# Interface mutations in a minibinder against a PTS transporter IIB subunit

A loop isoleucine, flanked in sequence by a cysteine and a threonine, was the landmark of the site studied on the PTS glucose/sucrose transporter subunit IIB from Streptomycetaceae. The binder was a helical minibinder of 90 residues. All structures and binding effects described here were computed, and none was measured.

Target sequence: MASKAEKIVAGLGGLDNIEEVEGCITRLRTEVVDPSLVDEAALKAAGAHGVVKMGTAIQVVIGTDADPIAAEIEDLM

Starting binder sequence: SEAEIKRIAKELKALAKRAIKAGLGSKALQKKVFNKVDELYDELMDEIENSENPEDTIIYLTLDIKSVREWHAKGVSAEYLIRQIYKFLN

Predicted structure:
């Protein structure tokens, strides 16, 4: 079964779409290549409370597990 | 109000920046930062309570500020939290 981190990566458009990821309080702060590949519904299904898009800067409001999730994603990269 | 939330968040950003520039060793500045966090939390909760349809951005900010307050109460390092606050508000 895909982990929460793997589901989030898929919702962000896959590893190739993620340039940077960092945890910040309750948010995953990401920089993506193509924001049109970001699937907000998939991110919400993975446990996100919401998604904030500002161009290629995508914040996934995931909760207090943001730092461990960011570390897991970094390990996949 | 949203205007008050924006003002308080700007003040919190300035206090966090001052605390970082002072080397994060000033307990007086740390206290001011967390007093401002409490002020922001109070205003956020007031906005949610008094708004028929609070904006999602207000709800998301409240989750962050609530988490900071909870982590501080559990003994998470004030230095770490102040850096997170400043990063978040930039």
């Amino acid at each position: 079964m895909a982990s929460k981190a793997e589901k989030i990566v898929a919702g962000l458009g896959g590893l190739d779409n993620i340039e940077e990821v960092e945890g910040c309080i309750t948010r995953l702060r990401t920089e993506v290549v193509d924001p049109s590949l970001v699937d907000e519904a998939a991110l919400k299904a993975a446990g996100a409370h919401g998604v904030v898009k500002m161009g290629t800067a995508i914040q996934v409001v995931i909760g207090t597990d943001a730092d461990p999730i960011a570390a897991e994603i970094e390990d996949l990269m | 109000s949203e205007a008050e939330i924006k003002r308080i968040a700007k003040e919190l950003k300035a206090l966090a920046k001052r605390a970082i520039k002072a080397g994060l060793g000033s307990k007086a500045l740390q206290k001011k930062v967390f007093n401002k966090v409490d002020e922001l939390y109070d205003e956020l909760m007031d906005e949610i309570e008094n708004s028929e349809n609070p904006e999602d951005t207000i709800i998301y900010l409240t989750l962050d500020i609530k988490s900071v307050r909870e982590w501080h109460a559990k003994g998470v390092s004030a230095e770490y939290l102040i850096r997170q606050i400043y990063k978040f508000l930039n």

In the starting model, binder helices 3 and 4 lay against the target's Ile25–Thr26 loop and the neighboring strands. Each mutant was made from the running best, initially the starting design, and compared with it.

## 1. L61P

L61P was predicted to bind worse than the starting design. Binder Leu61, in helix 3, had only grazed target Arg27, and the mutant could not be placed reliably on the target. Proline lacks a backbone amide hydrogen, so disturbance of the helix was a likelier cause than loss of that marginal contact.

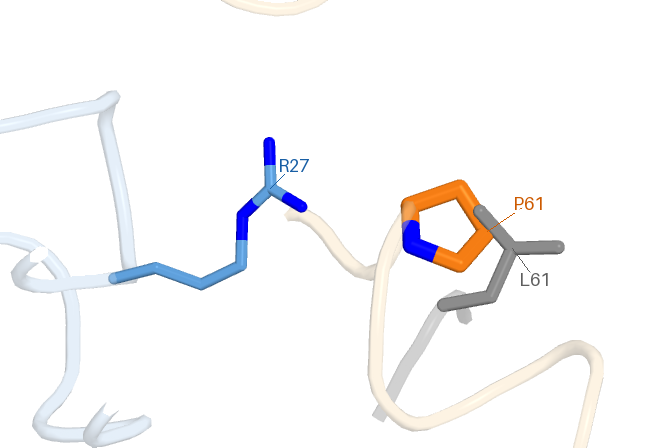
L61P near target Arg27, with the old side chain in gray, the new one in orange and the target in blue. Throughout, dashed lines are the polar contacts of just the one model drawn; a bond that most other predictions lack is treated as absent in the text.

## 2. D64Y

The modelled interaction became much weaker with D64Y. Binder Asp64, in helix 3, had packed against target Ile25 and Thr26, hydrogen-bonded to the backbone and side chain of Thr26, and formed a salt bridge with Arg27. No dependable complex emerged for the mutant. A bulky, neutral ring probably could not replace a compact carboxylate among these partners.

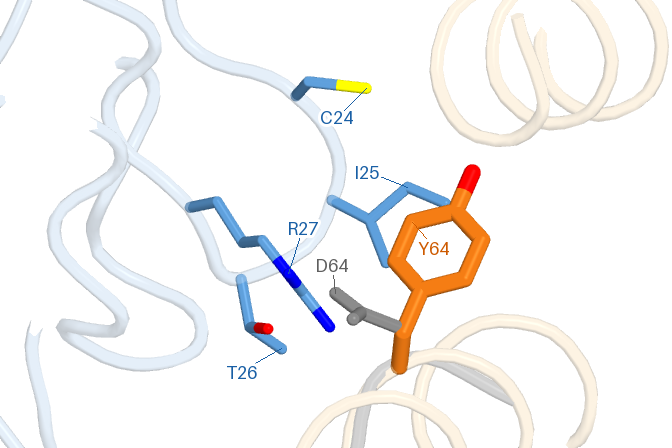
D64Y laid onto the earlier design's pose, beside target Cys24, Ile25, Thr26 and Arg27.

## 3. Q84A

Q84A was expected to hurt binding. Binder Gln84, in helix 4, had rested against target Ile25, while the mutant's placement was uncertain. Although glutamine is polar, its methylene groups can cover a hydrophobic neighbor, and alanine was presumably too short to do so.

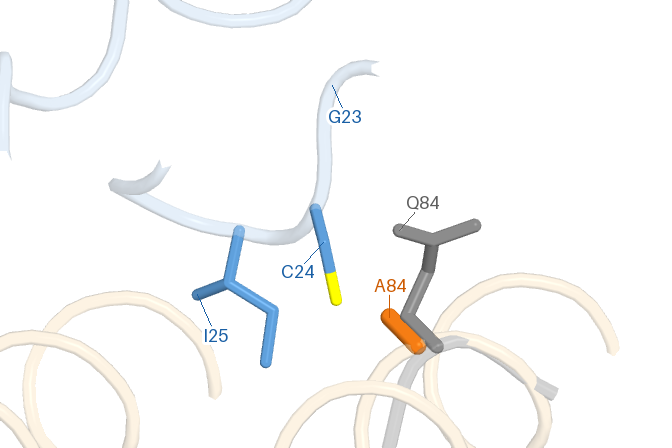
Q84A superimposed on the earlier design's pose, with target Gly23, Cys24 and Ile25.

## 4. L63V

The calculation disfavored L63V. Binder Leu63, in helix 3, had packed against target His49, and the valine mutant gave no trustworthy binding geometry. Valine is also hydrophobic, but it is shorter and its β-branching suits a helix less well. Either difference could have contributed.

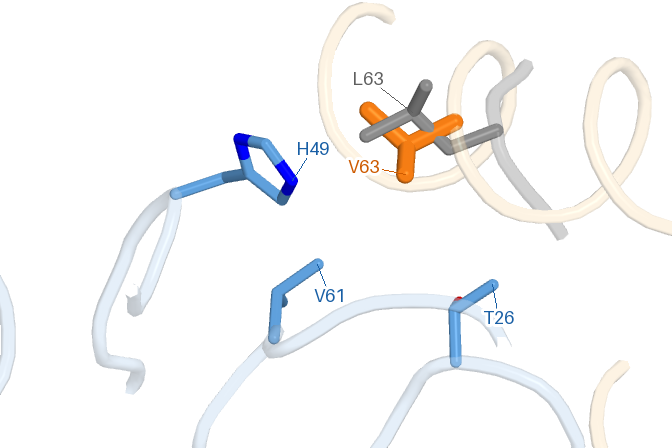
L63V with target Thr26, His49 and Val61.

## 5. Y80P

The predicted effect of Y80P was negative. Binder Tyr80, in helix 4, had made a hydrogen bond to target Asp67. The mutant's position on the target was unresolved, but proline cannot donate such a bond and may also have distorted the helix.

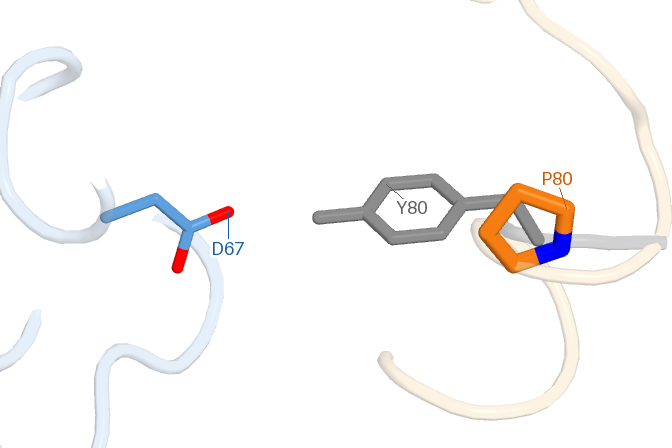
Y80P overlaid on the earlier design's pose, near target Asp67.

## 6. Y60S

With Y60S, the modelled interaction grew weaker. Binder Tyr60, in helix 3, had lain across the target strand residues His49, Gly50, Val52 and Val61. No reliable arrangement was found with serine. An aromatic ring suits this largely nonpolar surface, most of which a small polar side chain would probably leave uncovered.

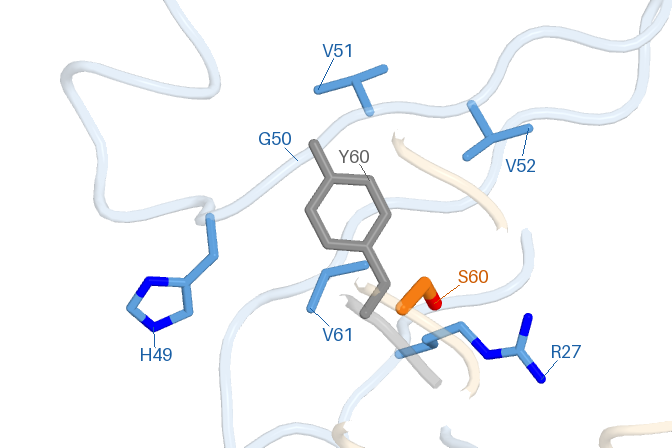
Y60S with target Arg27, His49, Gly50, Val51, Val52 and Val61.

## 7. K87Y

The K87Y mutant was predicted to bind worse. Binder Lys87, in helix 4, had packed against target Glu22 and Cys24, forming a salt bridge with Glu22 and a hydrogen bond to the Gly23 backbone. The mutant complex was too uncertain to interpret. Tyrosine lacks the positive charge and flexibility that apparently matched lysine to this strand.

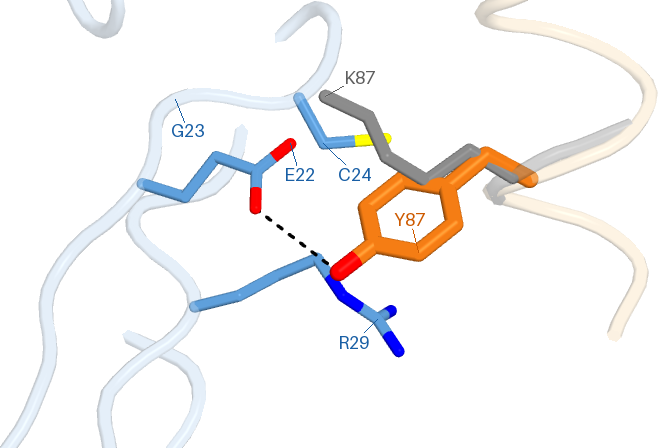
K87Y beside target Glu22, Gly23, Cys24 and Arg29.

## 8. F88M

F88M was favored by the calculation and replaced the starting design as the running best. Binder Phe88, in helix 4, had contacted target Cys24, Ile25 and Arg27, whereas Met88 packed only against Ile25. Elsewhere, binder Lys87 gained packing against target Arg29, and binder Asp64 lost its packing against target Thr26 while keeping its hydrogen bonds.

The contacts alone did not explain the gain. Flexible methionine may have fitted around Ile25 more comfortably than a rigid ring, allowing its neighbors to adjust.

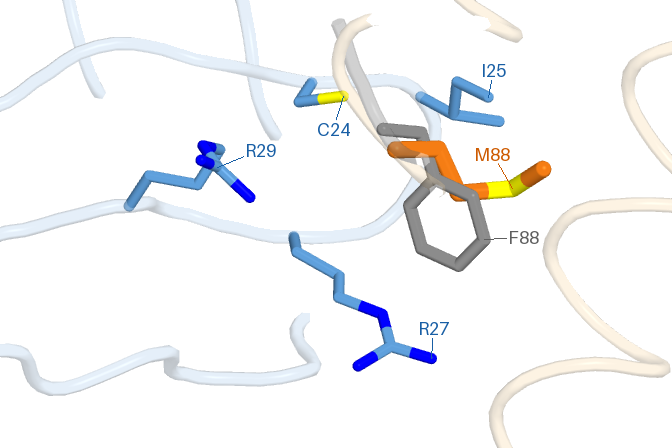
F88M with target Cys24, Ile25, Arg27 and Arg29.

## 9. D64N

D64N was predicted to bind far worse than the running best, which now carried F88M. Binder Asp64 had hydrogen-bonded to target Thr26 and paired with Arg27, and the mutant could not be positioned with confidence. Asparagine is nearly the same size, but it is neutral and exchanges an acceptor oxygen for a donor group. This suggested that charge and hydrogen-bond pattern mattered here, beyond shape.

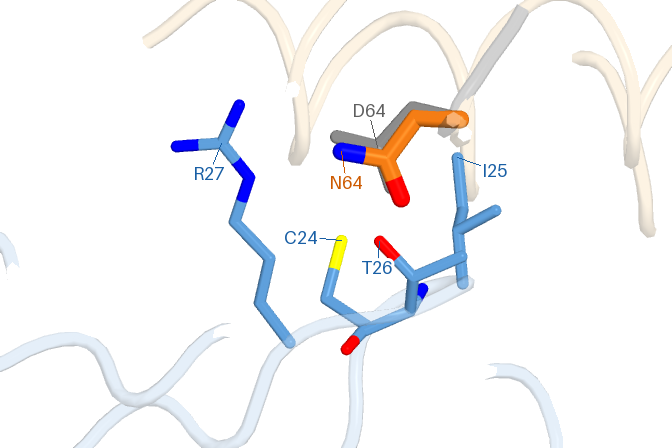
D64N laid onto the earlier design's pose, with target Cys24, Ile25, Thr26 and Arg27.

## 10. L63F

L63F weakened the modelled interaction. Binder Phe63 kept leucine's packing against target His49 and also reached Val61, so the contacts offered no direct explanation. The larger ring may have fitted with some strain. Together with L63V, the result suggested a preference for leucine's size and shape.

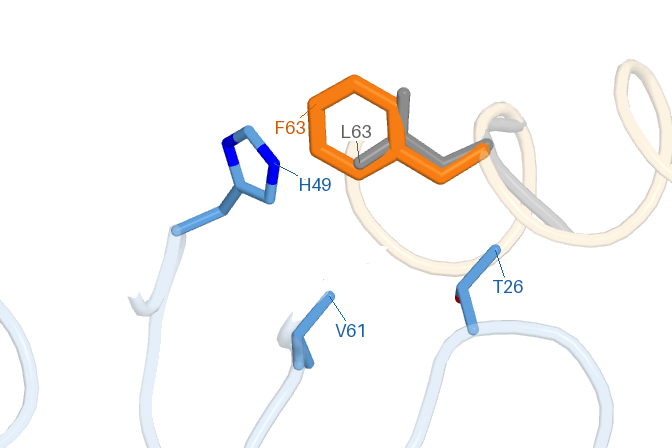
L63F beside target Thr26, His49 and Val61.

## 11. T57D

T57D was expected to help binding, and it joined F88M in the running best. Binder Thr57, in helix 3, had made no persistent contact with the target, and Asp57 only brushed target Val52. So faint a contact did not account for the result. Longer-range electrostatics or an effect within the binder remained possible.

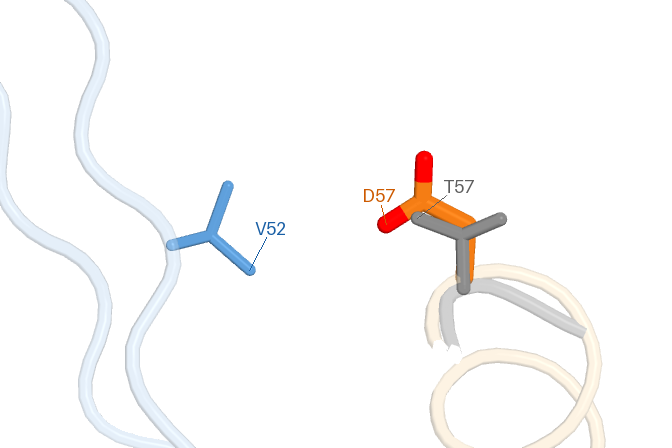
T57D near target Val52.

## 12. D64Y

D64Y, this time in the T57D/F88M background, was strongly disfavored by the calculation. Binder Asp64 had still packed against target Ile25 and held its polar bonds to Thr26 and Arg27, and tyrosine again yielded no credible complex. The mutations gained since mutant 2 had evidently not made the carboxylate dispensable.

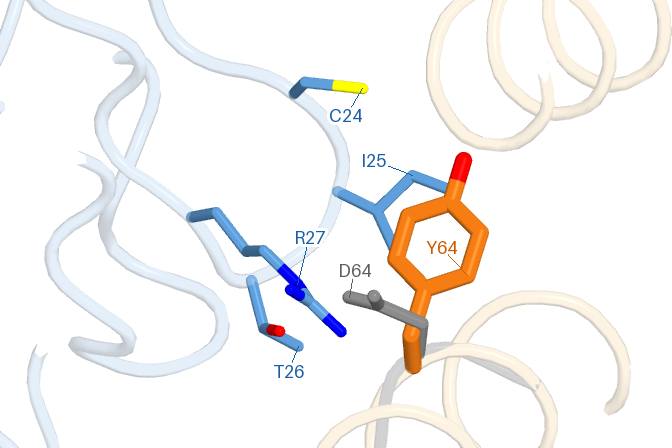
D64Y superimposed on the earlier design's pose, with target Cys24, Ile25, Thr26 and Arg27.

## 13. D64T

The predicted effect of D64T was strongly negative. The mutant's binding geometry could not be established. Threonine's hydroxyl can form hydrogen bonds, but it cannot reproduce the salt bridge from binder Asp64 to target Arg27, and it was probably a poor substitute at Thr26 as well. Being small and polar did not appear sufficient.

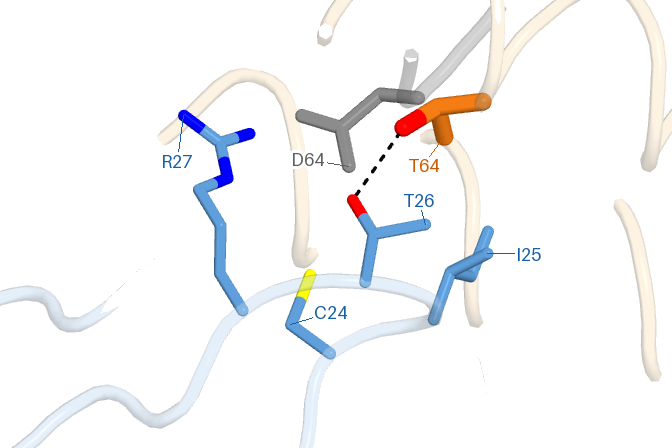
D64T among target Cys24, Ile25, Thr26 and Arg27.

## 14. D64V

D64V was expected to hurt binding severely. No reliable placement was obtained. Valine might in principle retain the packing of binder Asp64 against target Ile25, but its side chain offers no polar partner for Thr26 or Arg27. Aromatic, amide, hydroxyl and aliphatic replacements had all fared similarly, pointing to loss of the carboxylate as the common cause.

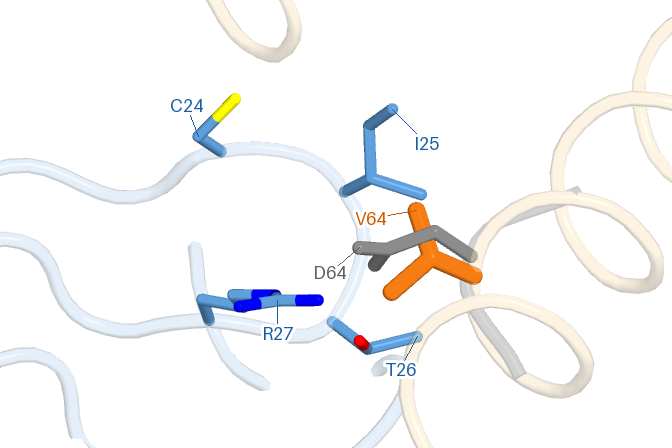
D64V with target Cys24, Ile25, Thr26 and Arg27.

## 15. S67A

The modelled interaction got stronger with S67A, making T57D/S67A/F88M the running best. Binder Ser67, in helix 3, had made only glancing contact with target Ile25, Thr26 and Thr64, and Ala67 did the same, so the contacts left the gain unexplained. Alanine favors helices more than serine does, and it may also have avoided the cost of partly burying a hydroxyl.

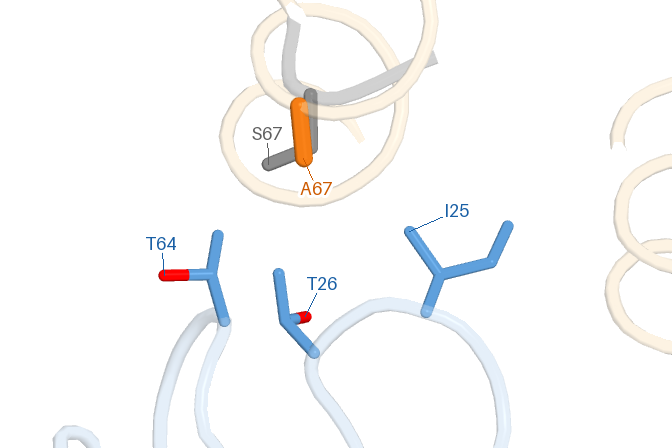
S67A beside target Ile25, Thr26 and Thr64.

## 16. L63Q

L63Q was predicted to bind much worse. Binder Leu63 had still rested against target His49, whereas the mutant had no well-defined position on the target. The penalty was larger than those for valine and phenylalanine, although the backgrounds differed. This suggested that the position needed nonpolar character first and leucine's shape second.

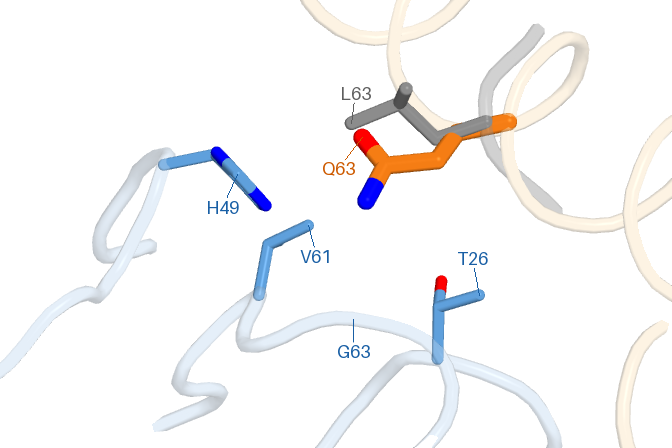
L63Q with target Thr26, His49, Val61 and Gly63.

## 17. W71S

W71S was disfavored by the calculation, leaving the running best unchanged. Binder Trp71, in helix 3, had packed against target Ile25 and Thr64, while Ser71 made no lasting contact. Binder Lys87 also lost its hydrogen bond to the backbone of target Gly23. The broad indole probably covered these loop residues and may have helped to seat helix 4 as well.

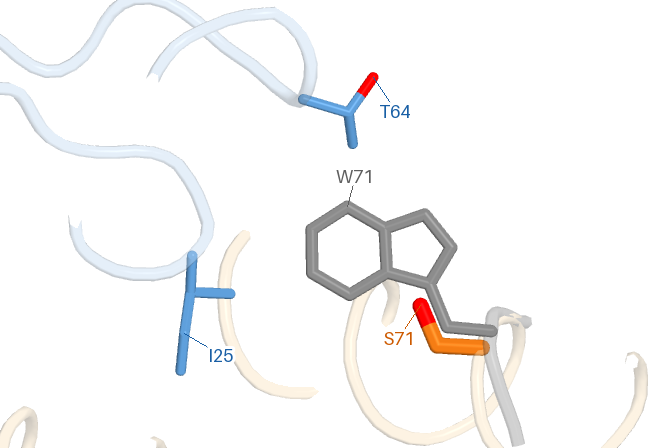
W71S near target Ile25 and Thr64.

## The final design

The best design overall was T57D/S67A/F88M. It was predicted to bind far better than the start, and its interface was modelled with confidence.

Final binder sequence: SEAEIKRIAKELKALAKRAIKAGLGSKALQKKVFNKVDELYDELMDEIENSENPEDDIIYLTLDIKAVREWHAKGVSAEYLIRQIYKMLN

Most starting contacts persisted. Beyond the changes described above, binder Tyr60 no longer packed against target His49, and the contact between binder Lys87 and target Arg29 was now a backbone hydrogen bond.

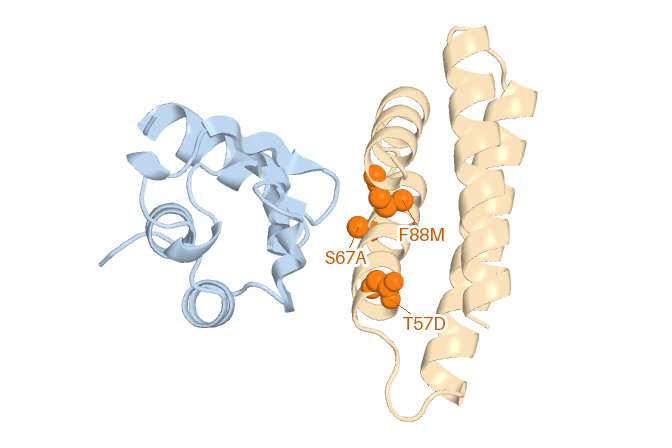
The whole final complex, with the target in pale blue, the binder in pale orange and the side chains changed by T57D/S67A/F88M as orange spheres.

## What this target wants from a binder

The predictions favored, above all, an aspartate at binder position 64, accepting hydrogen bonds from target Thr26 and pairing with Arg27. They also favored enclosing target Ile25, against which binder Val68, Trp71, Gln84 and Met88 packed, although Val68 was never varied. Methionine was preferred to phenylalanine at position 88, and alanine to serine at the nearby position 67.

On the target's strands, the calculation favored binder Tyr60 over Gly50, Val52 and Val61, binder Leu63 against His49, and the positive charge of binder Lys87 beside Glu22 and the Gly23 backbone. Binder Tyr80 supplied a hydrogen-bond donor for target Asp67. Aspartate was preferred to threonine at binder position 57 for unclear reasons.

The binder changes predicted to cost most were neutral replacements of Asp64 and a polar glutamine at position 63. The predictions also argued against prolines in the interface helices, small side chains at positions 60, 71 and 84, tyrosine at 87, and a smaller or larger hydrophobic residue at 63. As F88M and L63F showed, touching more of the target did not by itself strengthen the modelled interaction.